# Designing a minibinder for shikimate kinase

The target is shikimate kinase from Cytobacillus.

Target sequence: MEDKSIVLIGFMGVGKTSIGTELAKKLHWGLIDTDERIEQQFGMSTSKIFLDHGEEVFRKAESELIEQLSAEEKQILSLGGGAFLNSKNREICLQNSTVVLIELSWENWLDRYPLIKDTRPKLNGLSTDEMYHLYKERQAHYQPYHLKINVDGKTAEEAAELIVSGIG

Starting binder: METQREKRERLARIASAMIETLYRDGIIPERMYRRYTRLHRAAANAPPTGGFDSADDAAIDALKRLILELFAYLN

Folding the sequences together gives this model.
């Protein structure tokens, strides 16, 4: 692995930013959470951006940021869960970066859900079947990638070790 | 400066676009698309009175809740 950026993709609640933090520590690289950066640019939360400006404005800002940051070196990019829905974002990341899919099985994700439910209220009102459909649909959009790591039963540090070993 | 009626209309457009994206992209099934379309229409058709009545405020509140629910599917 050279100095080109590493892009982390995966479903909400799999721990992308926590894993990215540990990875950044191990590599002595920077970490950028793209949702957080967009929030800084707008001065408001991502949900408020959707409420005030709509999805199109958010997605445009997201794509521009990804294009800019993926071309940088020594950066870990933790992408928002919807960023890979856009094929242009996928193409740019695959071209400029090492794309790592962080996979958590449905059973392990569902086990985590009670812990993330109160901190991720946007899933309120979905039945287990509806959450499963969302999970499955999103897996179809998390391809292609250069490396996939399964994080079932792993800490963020252990997951970061898997990434370092896998890129290697 | 945006009036309450203008805000209601803007939120209605945002919600409608999100529902269409979700259905077009296969993220929600037809049953949910029909449900969200009904909720959107009910809020969008609330009768306004003078541009400052509780109907506009109620519609704004309902549309915000709908957008936040739809947001979960998109981000």
């Amino acid at each position: 692995m050279e100095d080109k950026s590493i892009v982390l993709i995966g479903f909400m609640g799999v721990g992308k930013t926590s894993i990215g933090t540990e990875l950044a520590k191990k590599l002595h690289w920077g970490l950028i959470d793209t949702d957080e950066r967009i929030e800084q640019q707008f001065g408001m939360s991502t949900s408020k951006i959707f409420l005030d400006h709509g999805e199109e404005v958010f997605r445009k800002a997201e794509s521009e940021l990804i294009e800019q940051l993926s071309a940088e070196e020594k950066q870990i990019l933790s992408l928002g869960g919807g960023a890979f829905l856009n094929s242009k974002n996928r193409e740019i990341c695959l071209q400029n970066s090492t794309v790592v899919l962080i996979e958590l099985s449905w059973e392990n994700w569902l086990d985590r859900y009670p812990l993330i439910k109160d901190t991720r209220p946007k899933l309120n009102g979905l039945s287990t079947d509806e959450m499963y459909h969302l999970y499955k649909e999103r897996q179809a959009h998390y391809q292609p990638y250069h490396l996939k790591i399964n994080v079932d039963g792993k800490t963020a540090e252990e997951a970061a070790e898997l990434i370092v070993s896998g890129i290697g | 400066m945006e009036t309450q009626r203008e805000k209601r209309e803007r939120l209605a457009r945002i919600a409608s676009a999100m529902i269409e994206t979700l259905y077009r992209d296969g993220i929600i099934p037809e049953r949910m698309y029909r449900r969200y379309t009904r909720l959107h229409r009910a809020a969008a058709n609330a009768p306004p009175t003078g541009g400052f009545d509780s109907a506009d405020d109620a519609a704004i509140d309902a549309l915000k809740r709908l957008i936040l629910e739809l947001f979960a599917y998109l981000n």

All structures and binding changes here are computed predictions, not measurements.

## 1. I67→V

Problem: Does I67→V, in the starting binder's third helix, reduce predicted binding?

Solution: No, it increases it. Isoleucine rests against target L51, whereas valine touches both F50 and L51. Being one carbon smaller may let it settle more snugly onto this hydrophobic patch. The mutant becomes the reference, the design on which further substitutions are made and judged.

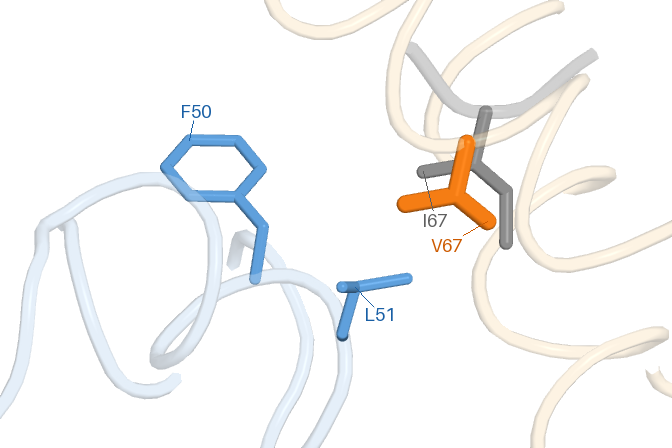
I67→V beside target F50 and L51, with the old side chain gray, the new one orange and target residues blue. Here and below, any dashes link polar atoms that lie close in one sampled model; the discussion ignores those that don't recur across predictions.

## 2. E9→R

Problem: How does E9→R, in the binder's first helix, change predicted affinity?

Solution: It probably leaves it unchanged. Neither side chain makes lasting contact with the target, which may explain why reversing the charge matters so little, although binder L68 gains a contact with target S47. The reference keeps E9.

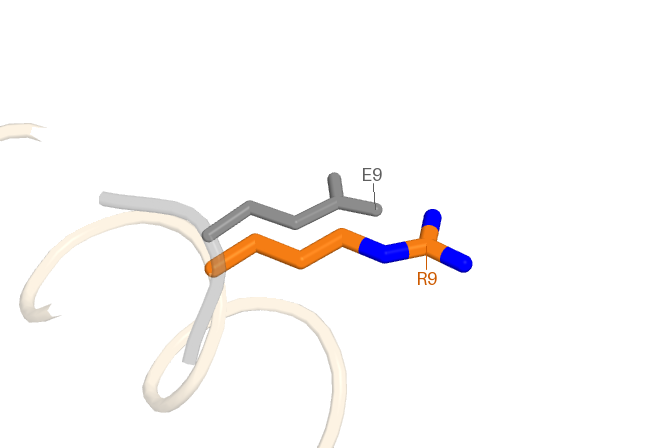
E9→R, with no target residue near enough to draw.

## 3. T21→K

Problem: Is T21→K, in the first helix, predicted to be better, worse or tied?

Solution: Tied. Threonine only grazes target E55, while lysine lies against it and forms a salt bridge. Binder M32 also meets target E130. However, the lysine sits near positively charged target R59, and repulsion may cancel the gains. T21 stays.

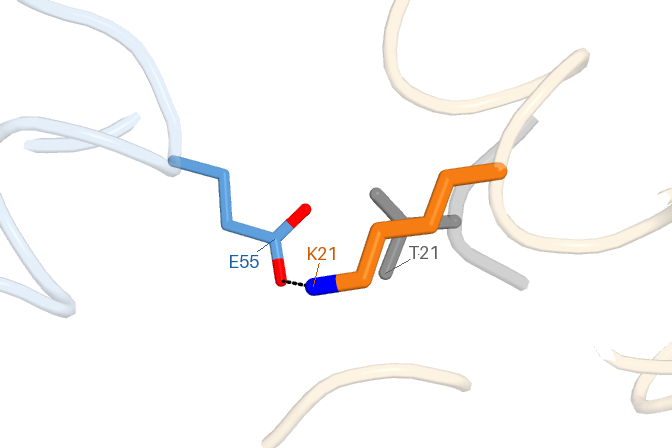
T21→K beside target E55.

## 4. E69→Y

Problem: Does E69→Y, in the third helix, hurt predicted binding?

Solution: Yes, severely. The glutamate has no stable target partner in the reference, yet the tyrosine mutant cannot be placed reliably on the target. The contacts do not explain the loss. E69 stays.

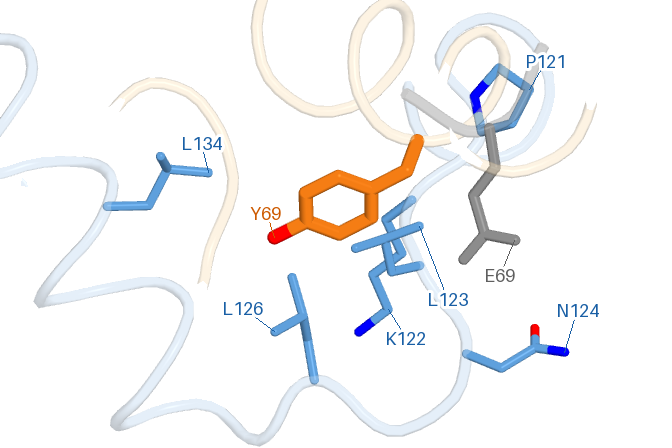
E69→Y overlaid on the reference pose, with target P121, K122, L123, N124, L126 and L134.

## 5. A72→K

Problem: Does A72→K, in the third helix, reduce modelled binding?

Solution: Yes, greatly. Alanine just brushes target P121, and with lysine no dependable binding arrangement emerges. A long, charged side chain may not fit where a methyl group does. The reference keeps A72.

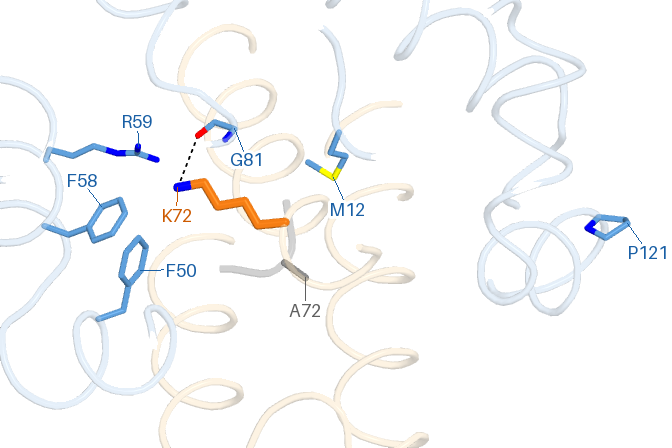
A72→K among target M12, F50, F58, R59, G81 and P121.

## 6. L74→I

Problem: How does L74→I, at the end of the third helix, change predicted affinity?

Solution: It probably lowers it. Leucine lies against target F50 and E55, but isoleucine reaches only F50. Both are hydrophobic and equal in size, so branching nearer the backbone seems to spoil the fit. L74 stays.

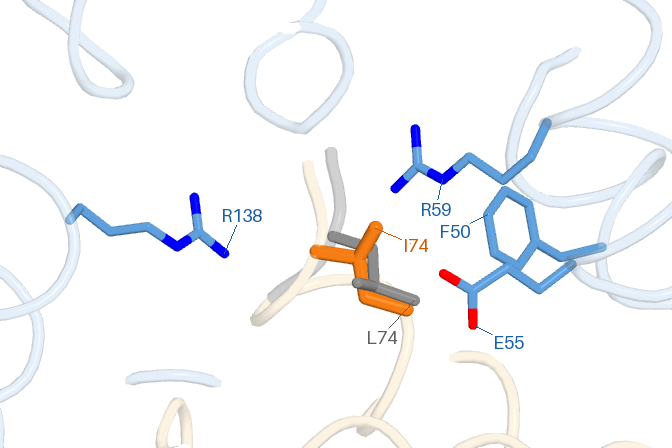
L74→I with target F50, E55, R59 and R138.

## 7. F71→L

Problem: Which tag fits the prediction for F71→L, in the third helix: better, worse or tie?

Solution: Worse. Phenylalanine spans target T46, S47 and F50; leucine gives up T46 and picks up target K122. Elsewhere, binder M32 gains target E130 and H133, and binder R35 forms a salt bridge with E130. These additions apparently cannot make up for the broad aromatic ring. F71 stays.

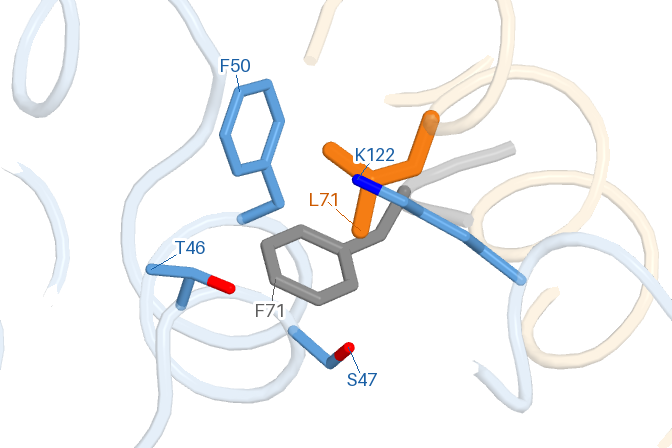
F71→L with target T46, S47, F50 and K122.

## 8. F71→D

Problem: Does F71→D hurt the binder's computed binding?

Solution: Yes, badly. The ring that covers target T46, S47 and F50 is gone, and no trustworthy pose is found. A small, charged aspartate would be costly to bury here, which may be why it fares worse than hydrophobic leucine. The reference is unchanged.

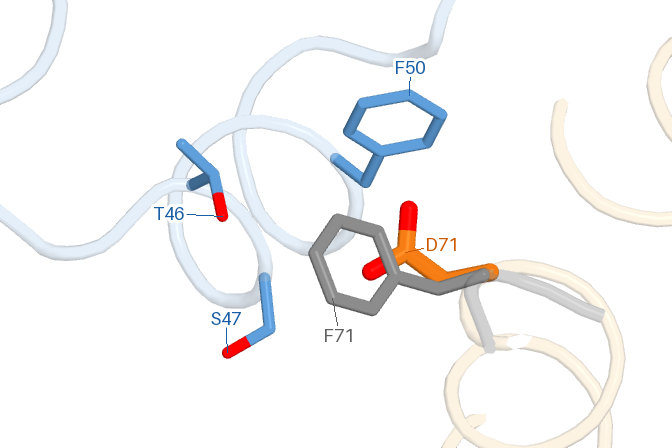
F71→D overlaid on the reference pose, with target T46, S47 and F50.

## 9. L11→F

Problem: Does L11→F, in the first helix, reduce predicted binding?

Solution: Yes, it reduces it. Both side chains lean on target L51, so the contacts leave the difference unexplained. The larger, stiffer ring may simply fit less comfortably. L11 stays.

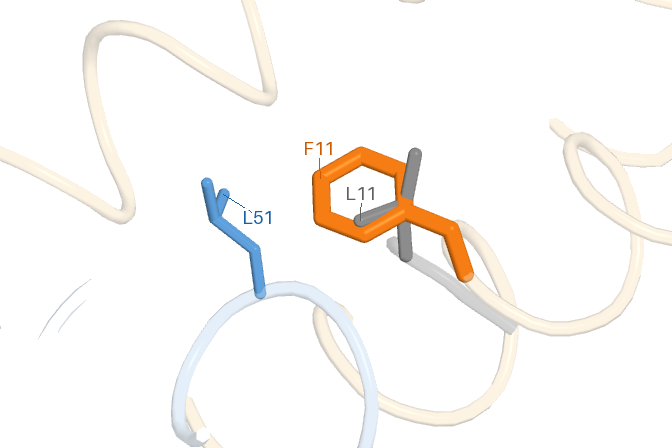
L11→F beside target L51.

## 10. N75→Q

Problem: How does N75→Q, at the binder's C-terminus, change modelled affinity?

Solution: It probably raises it. Asparagine makes a hydrogen bond through its backbone to target R120, whereas glutamine rests against target P121. The extra methylene may supply the reach to meet the proline ring while keeping a polar tip. Q75 joins V67 in the reference.

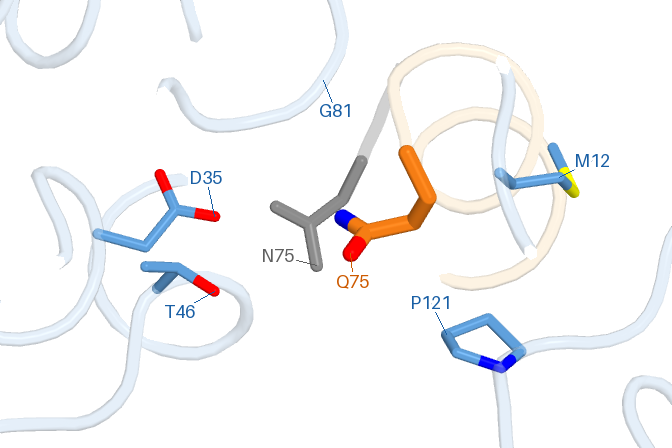
N75→Q among target M12, D35, T46, G81 and P121.

## 11. L22→N

Problem: Is the prediction for L22→N, in the first helix, better, worse or a tie?

Solution: Better, by a wide margin. Leucine has no consistent target partner, but asparagine's amide can donate a hydrogen bond, and it forms one with target E55. Binder I14 also gains target H53, binder M18 gains E55, and the backbone of binder Y73 bonds to target K122.

In exchange, binder R31 loses its salt bridge to target E130, and binder L74 and Q75 part from target F50 and P121, respectively. The benefit may come from both the new bond and this wider adjustment. N22 enters the reference.

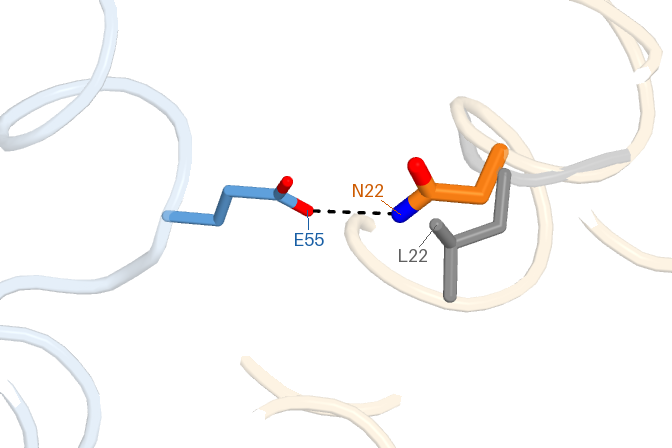
L22→N beside target E55, with the old binder overlaid on the new pose.

## 12. L74→K

Problem: Does L74→K hurt predicted binding?

Solution: Yes, it does. In this reference, binder L74 shares a backbone-to-backbone hydrogen bond with target G82. Lysine instead lies against target E55 and forms a salt bridge, but comes close to the like charge of target R59.

The pose shifts: binder M18 and N22 lose E55, and binder I14 loses target H53, while binder T21, P29 and R31 gain target E55, L126 and G125, respectively. Repulsion and the displaced contacts plausibly outweigh the new ones. L74 stays.

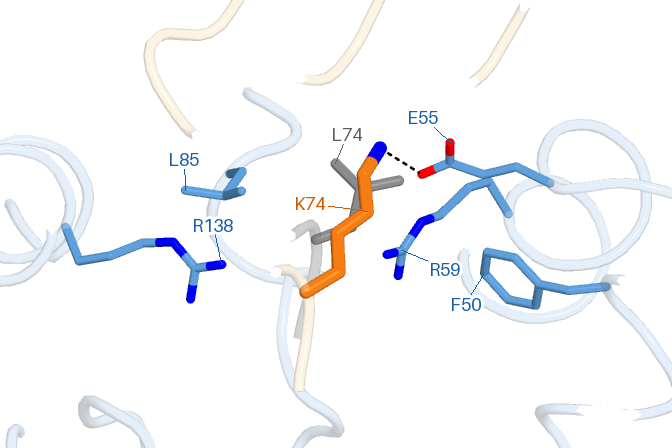
L74→K with target F50, E55, R59, L85 and R138.

## 13. L74→N

Problem: Does L74→N reduce computed binding?

Solution: Yes, sharply. A hydrogen bond to target R59 replaces the backbone bond to target G82, and binder R31 regains target E130. However, binder I14 loses target H53, and the backbones of binder Y73 and Q75 lose their bonds to target K122 and R138. Taken together, the substitutions here suggest that leucine's shape and nonpolar character help seat the binder's tail. L74 remains.

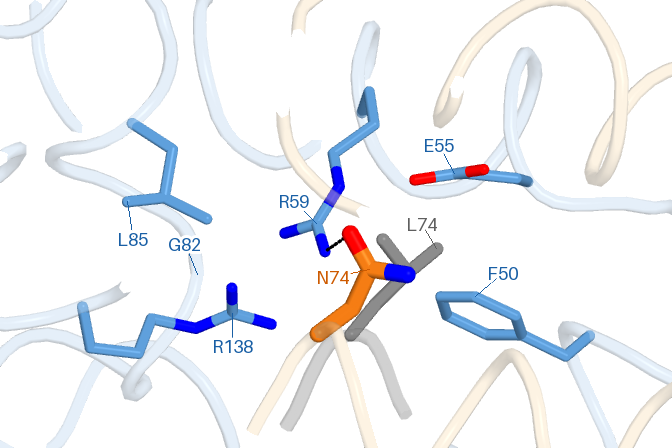
L74→N with target F50, E55, R59, G82, L85 and R138.

## 14. K64→W

Problem: How does K64→W, in the third helix, change predicted affinity?

Solution: It probably leaves it about the same. Either side chain lies against target L51, so lysine's hydrocarbon stem may be enough. Binder P29 and R35 gain contacts with target E137 and G125, while binder I14, M18 and Y73 lose those with target H53, E55 and K122, an apparently even trade. K64 stays.

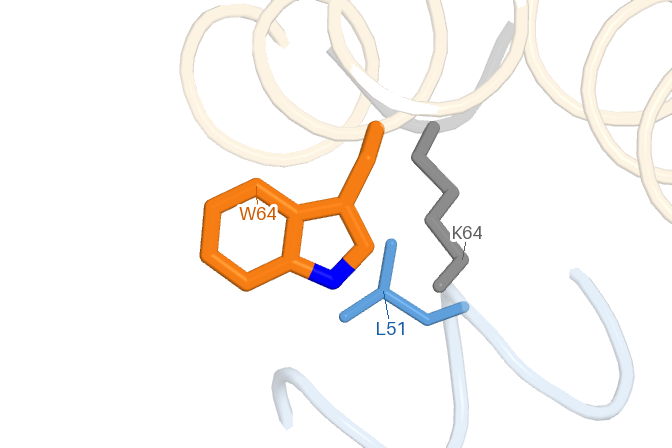
K64→W beside target L51.

## 15. Y73→E

Problem: Does Y73→E, in the third helix, come out better, worse or tied in the prediction?

Solution: Tied. Tyrosine hydrogen-bonds to target E137 and, through its backbone, to target K122 and R138. Glutamate keeps only the R138 bond but adds a salt bridge with K122, while binder I14 loses target H53. The charge pairing may offset the losses. The reference keeps Y73.

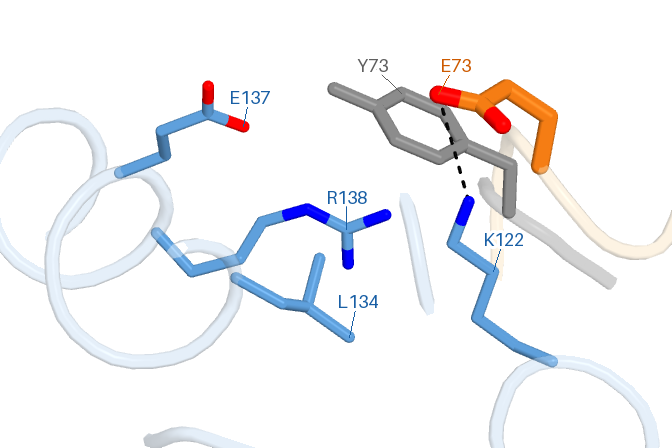
Y73→E with target K122, L134, E137 and R138.

## 16. L63→F

Problem: Does L63→F, in the third helix, hurt modelled binding?

Solution: No, it helps. Neither residue holds a target contact, so the effect is probably indirect, perhaps through packing within the binder. Binder M32 and Y73 now meet target L126, and binder F71 reaches target P121, although binder I14 loses target H53 and Y73 loses its backbone bond to target K122. F63 is kept.

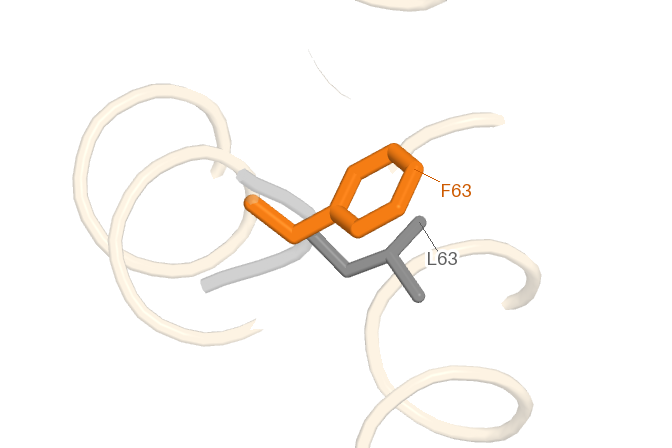
L63→F, with no target residue near enough to draw.

## What this target wants

The best design carries L22→N, L63→F, I67→V and N75→Q. Its interface is modelled with confidence, and it is predicted to bind far better than the starting binder.

Final sequence: METQREKRERLARIASAMIETNYRDGIIPERMYRRYTRLHRAAANAPPTGGFDSADDAAIDAFKRLVLELFAYLQ

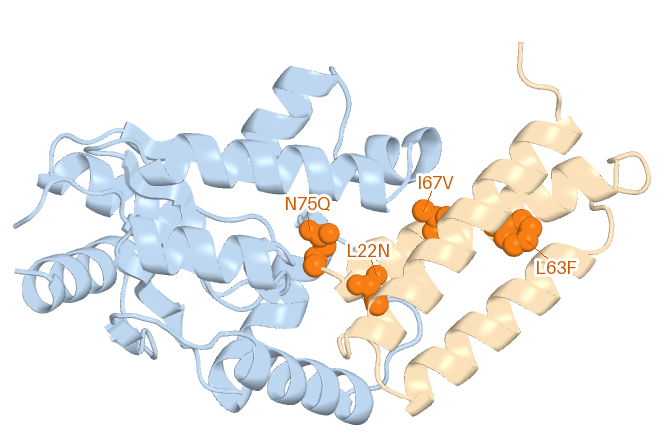
The final complex, with the target pale blue, the binder pale orange and the substituted side chains as orange spheres.

The predictions favor well-fitted nonpolar cover for target F50 and L51, supplied by binder L11, M18, V67, L68, F71 and the stem of K64. Bigger is not always better: position 71 prefers its aromatic ring, but 67 prefers valine to isoleucine, and 11 prefers leucine to phenylalanine.

Beside this patch, they favor a neutral hydrogen-bond donor at binder position 22 for target E55, while binder R10 bonds to the backbone of target L51 and D52. Near the binder's tail, they favor a small A72 against target P121, a backbone bond from position 73 to target R138 with either tyrosine or glutamate, leucine at 74 and glutamine at 75. Phenylalanine at 63 appears to help indirectly.

The predictions argue against charge at binder position 71, lysine at 72, replacing L74, and tyrosine at 69, where glutamate ends up against target N124. Reaching for target E55 with lysine brings no predicted gain from either position 21 or 74, plausibly because target R59 lies so close.